# Mutating a nanobody against a dinitrogenase cofactor biosynthesis protein

The target was the dinitrogenase iron-molybdenum cofactor biosynthesis protein from Aminobacterium.

Target sequence: MRIAAAVNEPSLTSSIAERFARAPYFVILDEEGTLLETIQNPLLEQGHGAGGAAARLLSKYNIDIVIVPHVGPNAENALKLAGIKYIKAEGLTLKEALIRVKELS

Starting nanobody, numbered sequentially along the chain: QVQLQESGGGLVQAGGSLRLSCAASGSISSKYDMTWYRQAPGKQREWVATMLFGGQPVYASSVEGRFTLSRDNAKNTVYLQMNSLKPEDTAVYYCNLQQRITEYWGQGTQVTVSS

Every structure here was computed rather than measured, and each change in binding reflects how a prediction model rated that variant's interface.

## Trial 1: K31R and I101G

Combining K31R in the binder's CDR1 loop with I101G in CDR3 was predicted to be very harmful. K31 had formed salt bridges with target D30 and E32, while I101 had rested against target E32 and K95. Arginine keeps the positive charge, but glycine removes a hydrophobic side chain and loosens the backbone. The variant could not be placed reliably on the target, so neither mutation could be singled out. The starting design remained the parent.

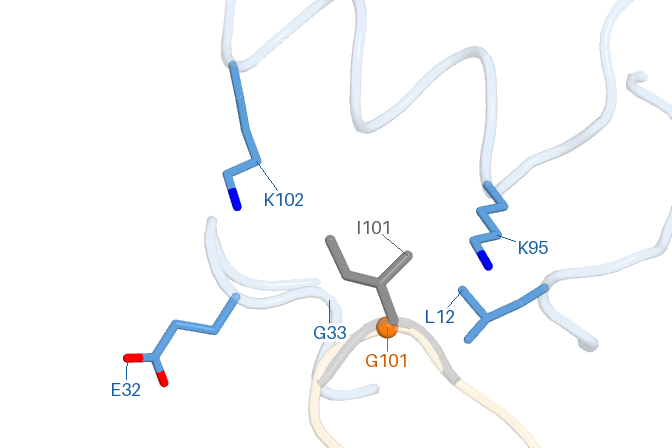
I101G laid onto the parent's pose, with the old side chain in gray, the new residue in orange and target residues, including E32 and K95, in blue. Throughout, dashed lines are the polar contacts of just the one model drawn; a bond that most other predictions lack is treated as absent in the text.

## Trial 2: R100V and I101F

With R100V and I101F side by side in CDR3, the design ranked far worse. R100 had only grazed target E32, though its charge may have suited that acidic loop. Phenylalanine kept position 101 hydrophobic but introduced a broad, rigid ring. Either the lost charge or the added bulk could have mattered, and no dependable complex emerged to tell them apart.

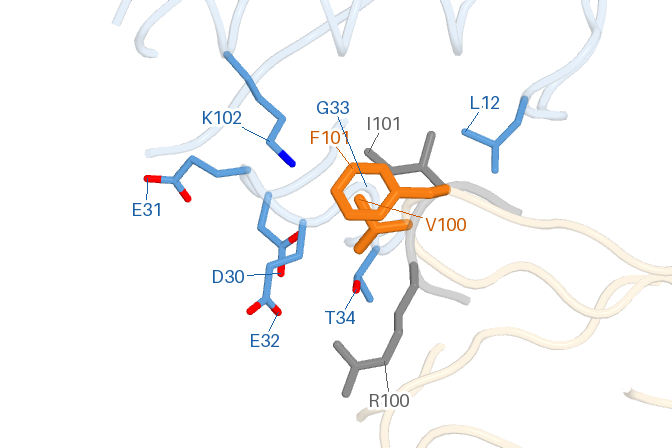
R100V and I101F overlaid on the parent's pose, near target D30, E31 and E32.

## Trial 3: F53H

The modelled interaction got much weaker with F53H in CDR2. The phenylalanine had leaned on target T34, and histidine offers a smaller, more polar ring. The variant's position on the target was uncertain, but this single mutation suggested that a nonpolar surface beside T34 was valuable.

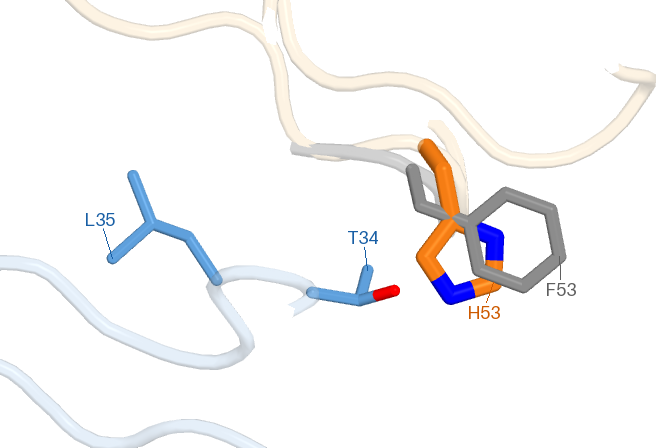
F53H laid onto the parent's pose beside target T34 and L35.

## Trial 4: V58N

V58N, also in CDR2, was computed to be strongly unfavorable. Valine had only brushed T38 on a target strand, and the variant had no convincing binding mode. Asparagine is more costly to shield from water, but such a faint original contact did not explain so large a drop.

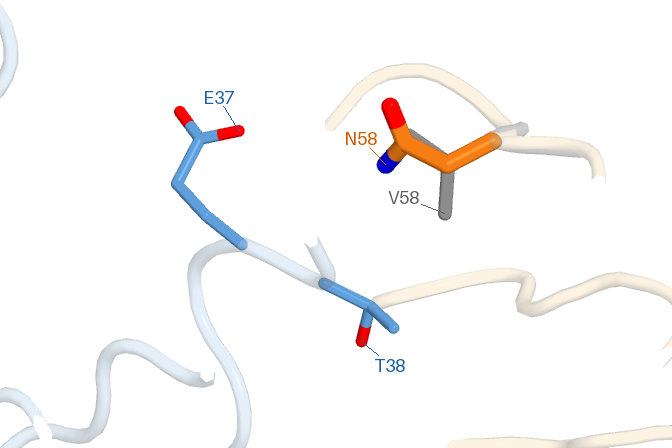
V58N superimposed on the parent's pose next to target E37 and T38.

## Trial 5: K31H and D33L

The CDR1 pair K31H and D33L was predicted to destabilize the complex. Histidine is mostly uncharged at neutral pH, making it an unlikely substitute in the salt bridges to target D30 and E32. Leucine cannot reproduce the hydrogen bond from binder D33 to the backbone of target L35. Both explanations remained inferences, since the variant's placement was unreliable.

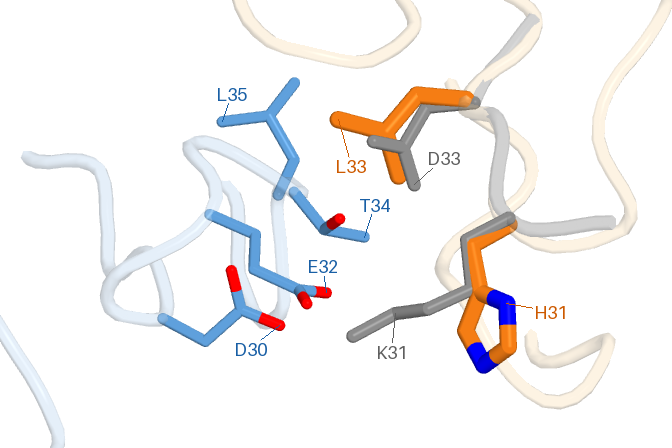
K31H and D33L laid onto the parent's pose, with target D30, E32, T34 and L35.

## Trial 6: L52W

Putting tryptophan into CDR2 with L52W made the design rank far worse. Leucine had nestled against target L35, L36 and E37, where a loop runs into a strand. The much larger side chain may not have fitted there, although there was no trustworthy structure in which to check for a clash.

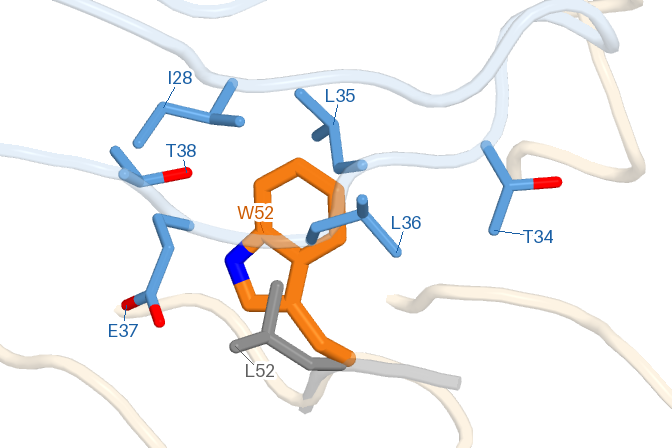
L52W overlaid on the parent's pose along target L35, L36 and E37.

## Trial 7: T50S and E103L

Together, T50S in CDR2 and E103L in CDR3 weakened the modelled interaction. Serine gained a hydrogen bond to the backbone of target P10, where threonine had made no lasting contact. Leucine lay against target L12, T13 and K95, but gave up glutamate's hydrogen bonds to T13 and the L12 backbone.

In the binder's framework, Y37 changed hydrogen-bond partners and R45 lost its salt bridge to target E9. The losses may have outweighed the gains, but the mutations were not tested separately.

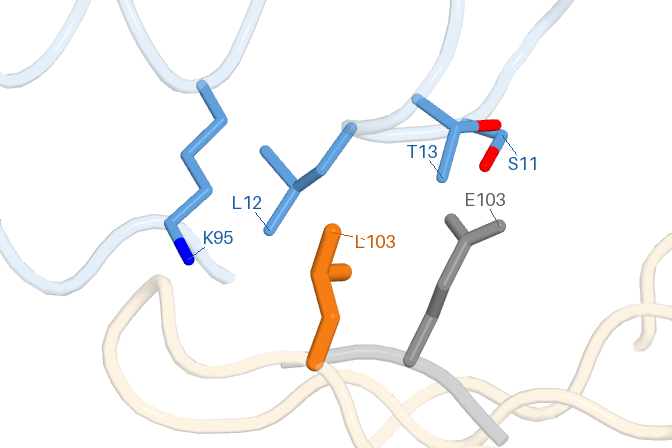
E103L beside target L12, T13 and K95.

## Trial 8: K31R and T50I

K31R in CDR1, this time paired with T50I in CDR2, was computed to be highly unfavorable. The prediction did not settle on a credible complex. Arginine might have met target D30 and E32 at a poorer angle than lysine, or isoleucine might have crowded the interface. K31R had now appeared in two large setbacks, though neither tested it alone.

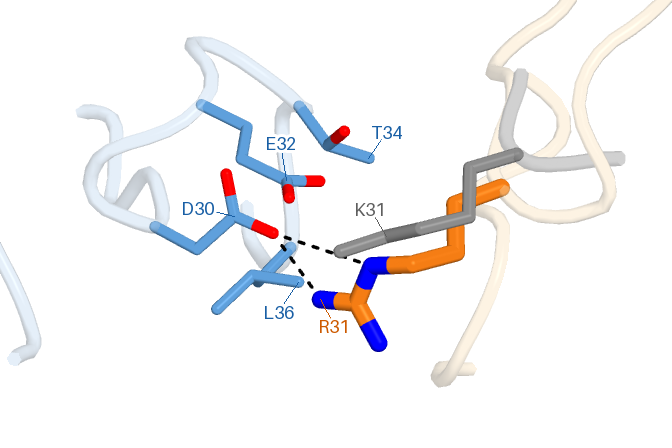
K31R near target D30, E32 and T34.

## Trial 9: I101L

I101L in CDR3 was predicted to be helpful. The residue kept its contact with target E32 and its backbone hydrogen bond to target K95, while its packing moved from K95 to L98 on the same helix. Leucine branches farther from the backbone than isoleucine, which probably suited it to reaching that hydrophobic neighbor. This variant became the parent.

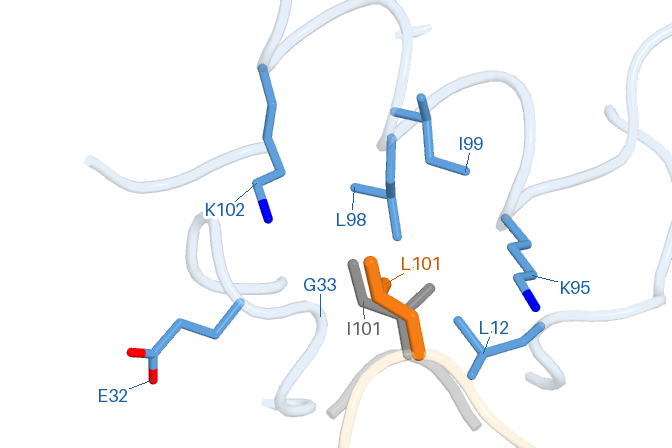
I101L among target E32, K95 and L98.

## Trial 10: Q98L and E103L

Adding the CDR3 mutations Q98L and E103L made the modelled interaction far weaker. The binder's new L98 still touched target L12 but lacked glutamine's hydrogen bond to its backbone. Binder L103 hardly reached target T13, whose side chain and backbone had both bonded to the parent's glutamate. This target loop seemed to need polar partners as well as packing.

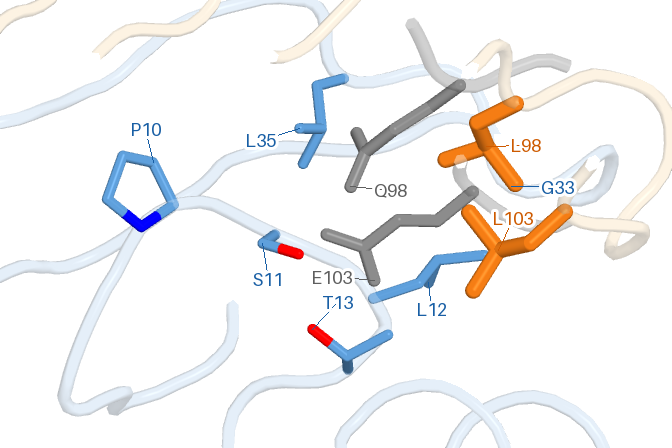
Q98L and E103L facing target S11, L12 and T13.

## Trial 11: L101P and E103V

A variant carrying L101P and E103V in CDR3 ranked far worse than the parent. Binder L101 had hydrogen-bonded through its backbone to target K95, a geometry that proline's ring could have distorted. Valine, meanwhile, has no polar group to offer target T13. With the variant's orientation unresolved, either mutation could have been responsible.

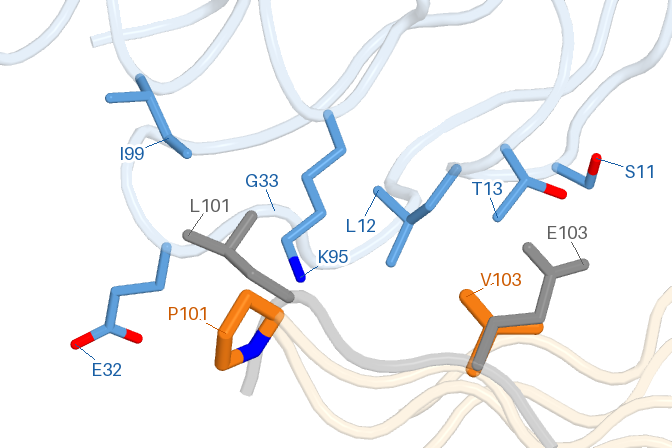
L101P and E103V laid onto the parent's pose, near target T13, E32 and K95.

## Trial 12: Q98E

On its own, Q98E in CDR3 was predicted to be harmful. Glutamate kept the contacts with target L12 and added a hydrogen bond to target S11, so the local contacts did not explain the result. One possibility was the cost of partly burying a charge. Binder Y37 also moved from target E9 and P10 toward S11 and T13.

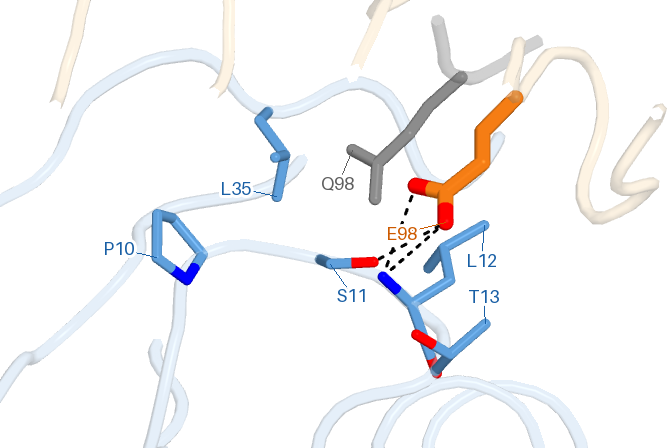
Q98E beside target S11, L12 and T13.

## Trial 13: D33M

The CDR1 mutation D33M was predicted to destabilize the complex severely. Methionine stayed against target L35 but lost the hydrogen bond to its backbone. Farther away, binder Y37 lost packing with target E9 and P10, and binder E103 released the backbone of target T13. In line with the earlier D33L variant, hydrophobic contact alone appeared insufficient at position 33.

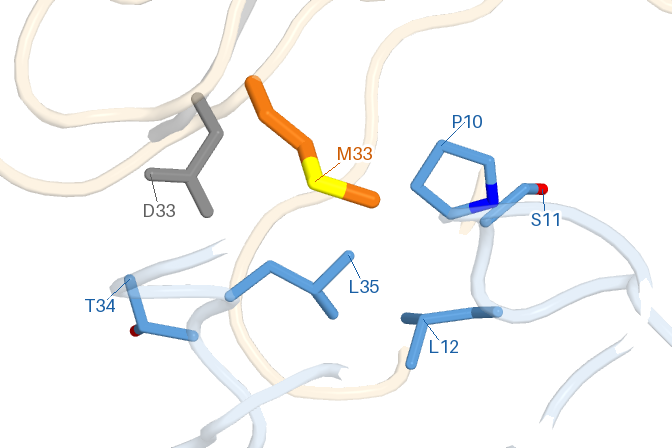
D33M next to target T34 and L35.

## Trial 14: L101M

The modelled interaction got stronger with L101M in CDR3. Methionine kept the contact with target E32 and the backbone hydrogen bond to target K95. It also lay against both K95 and L98 of the target helix, where isoleucine and leucine had each packed against one. Its long, flexible chain probably fitted this surface more fully. Although binder E103 lost its bond to the backbone of target T13, the variant became the new parent.

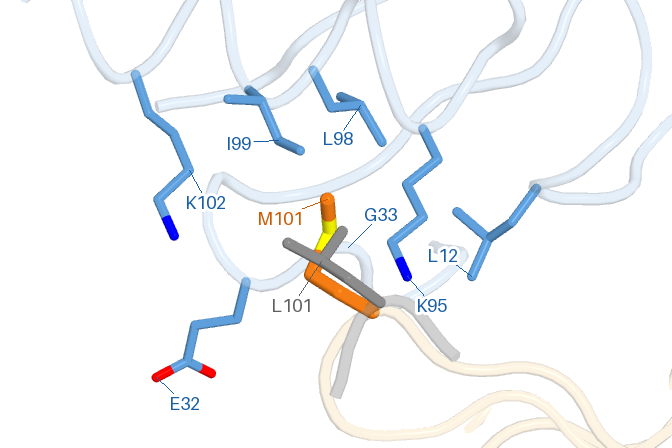
L101M with target E32, K95, L98 and I99.

## Trial 15: Q98Y

Q98Y in CDR3 was computed to be very unfavorable. Tyrosine touched target L12 and G33, and traded the hydrogen bond to the L12 backbone for one to the backbone of target E32. The nanobody shifted on the target, and its R45 lost the salt bridge to target E9. The ring was probably too large for the space glutamine had occupied.

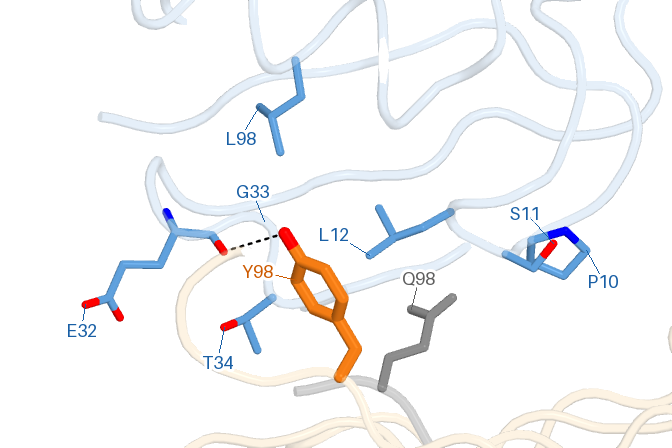
Q98Y among target L12, E32 and G33.

## Trial 16: V58L

Lengthening a CDR2 side chain with V58L gave a design that ranked worse. Leucine settled against target E37 and T38, where valine had only skimmed T38, but binder F53 lost its contact with target T34. Extra packing at one spot may have pulled the loop away from a more useful one, consistent with the sensitivity seen for F53H.

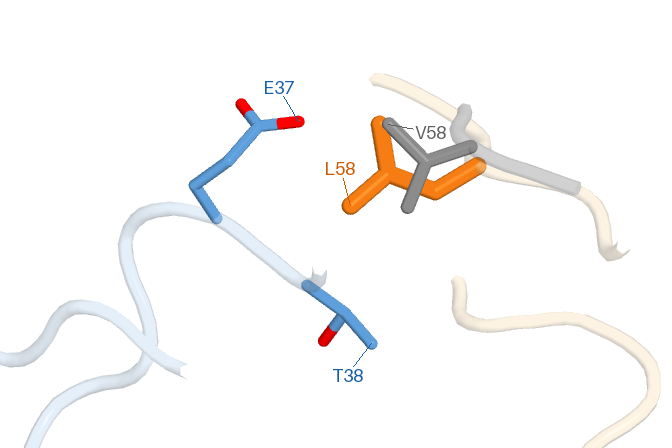
V58L alongside target E37 and T38.

## Trial 17: D33N and T35V

The CDR1 pair D33N and T35V was predicted to stabilize the complex. Asparagine retained the contacts with target L35 and added a hydrogen bond to the backbone of target G33. Unlike a charged aspartate, its amide can donate hydrogen bonds as well as accept them, which plausibly suited this stretch of backbone. Valine made contact with target S11, where threonine had lacked a steady partner.

Binder Y37 left target P10 to engage E9, S11 and T13, and binder R45 lost its salt bridge. The credit could not be divided between the mutations, and both were carried forward into the parent.

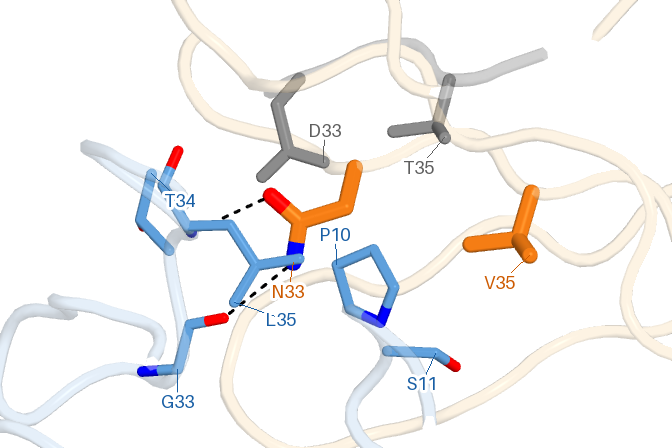
D33N and T35V near target S11, G33 and L35.

## Trial 18: N33L

N33L in CDR1 made the modelled interaction weaker. Leucine preserved packing with target L35 but could not bond to the backbones of target G33 and L35. Binder K31 also lost its salt bridges to target D30 and E32, and binder N96 its hydrogen bond to target T13. Asparagine may therefore have helped to hold other residues in position.

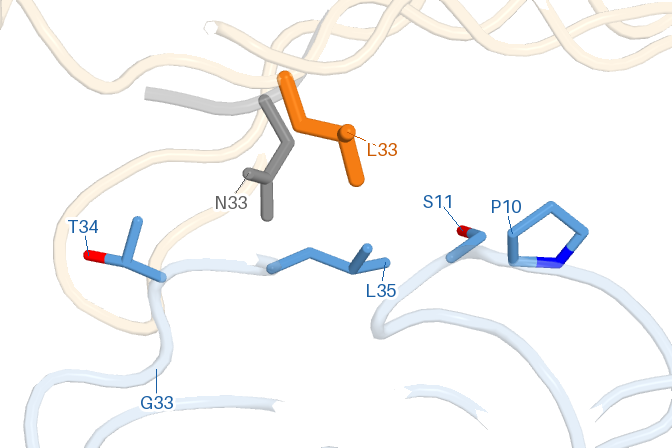
N33L beside target G33, T34 and L35.

## Trial 19: N33F and M101L

Pairing N33F in CDR1 with M101L in CDR3 was predicted to be harmful. Phenylalanine touched target L12 and L35 but gave up asparagine's hydrogen bonds. In this parent, M101 had packed against target E32, L98 and I99, with a backbone-to-backbone hydrogen bond to E32. Leucine gained contact with target G33 but lost I99 and that bond. Each change echoed an earlier single-mutation result, so both may have contributed, and the parent was kept.

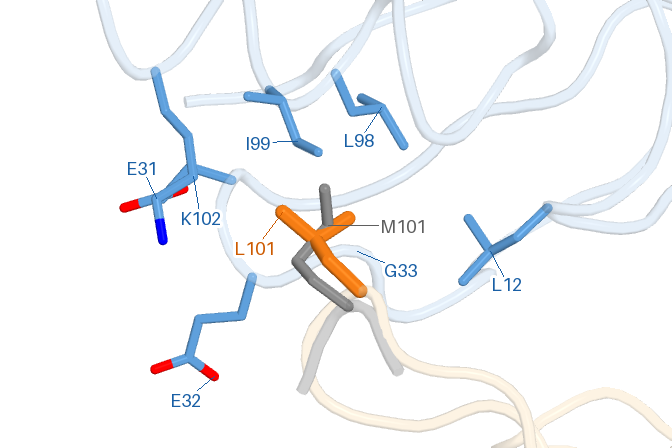
M101L among target E32, G33, L98 and I99.

## The resulting design

The best design came from trial 17 and carried D33N, T35V and I101M, the last reached by way of leucine. It ranked far better than the starting nanobody, and its interface was predicted with confidence.

Final sequence: QVQLQESGGGLVQAGGSLRLSCAASGSISSKYNMVWYRQAPGKQREWVATMLFGGQPVYASSVEGRFTLSRDNAKNTVYLQMNSLKPEDTAVYYCNLQQRMTEYWGQGTQVTVSS

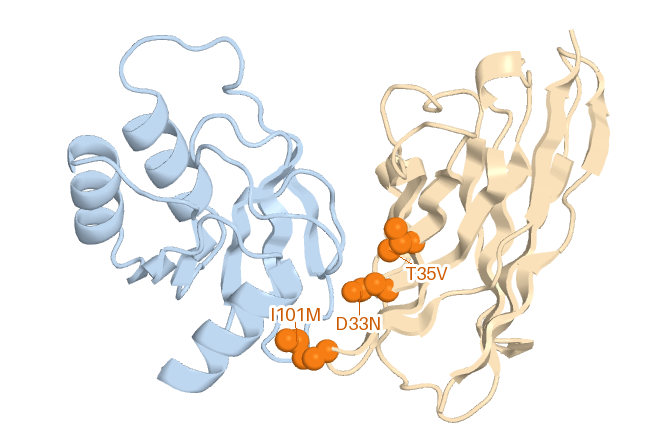
The whole final complex, with the target in pale blue, the binder in pale orange and the side chains changed by D33N, T35V and I101M as orange spheres.

## What this target wants from a binder

Along the target's D30 to L35 stretch, the predictions favored a lysine at binder position 31 to meet the acidic residues and a small hydrogen-bonding side chain at 33 to meet the backbone. Asparagine there did best, in company with valine at 35, whereas every variant with a hydrophobic residue at 33 ranked worse. Against the target helix around L98, binder position 101 favored a flexible hydrophobic chain: methionine over leucine, and leucine over isoleucine.

The target's E9 to T13 loop was held by hydrogen bonds from binder Y37, T50, N96, Q98 and E103, with packing from V35, W47 and W105. Neutral glutamine at 98 outranked both glutamate and tyrosine. Variants with a hydrophobic residue at 103 all ranked worse, though each carried another mutation. In CDR2, the predictions favored keeping L52, F53 and V58, and avoiding more bulk at 52 or 58 and more polarity at 53 or 58.

Overall, the predictions favored modest changes in shape that preserved the hydrogen bonds to the target's loops, and disfavored trading those bonds for hydrophobic contact alone.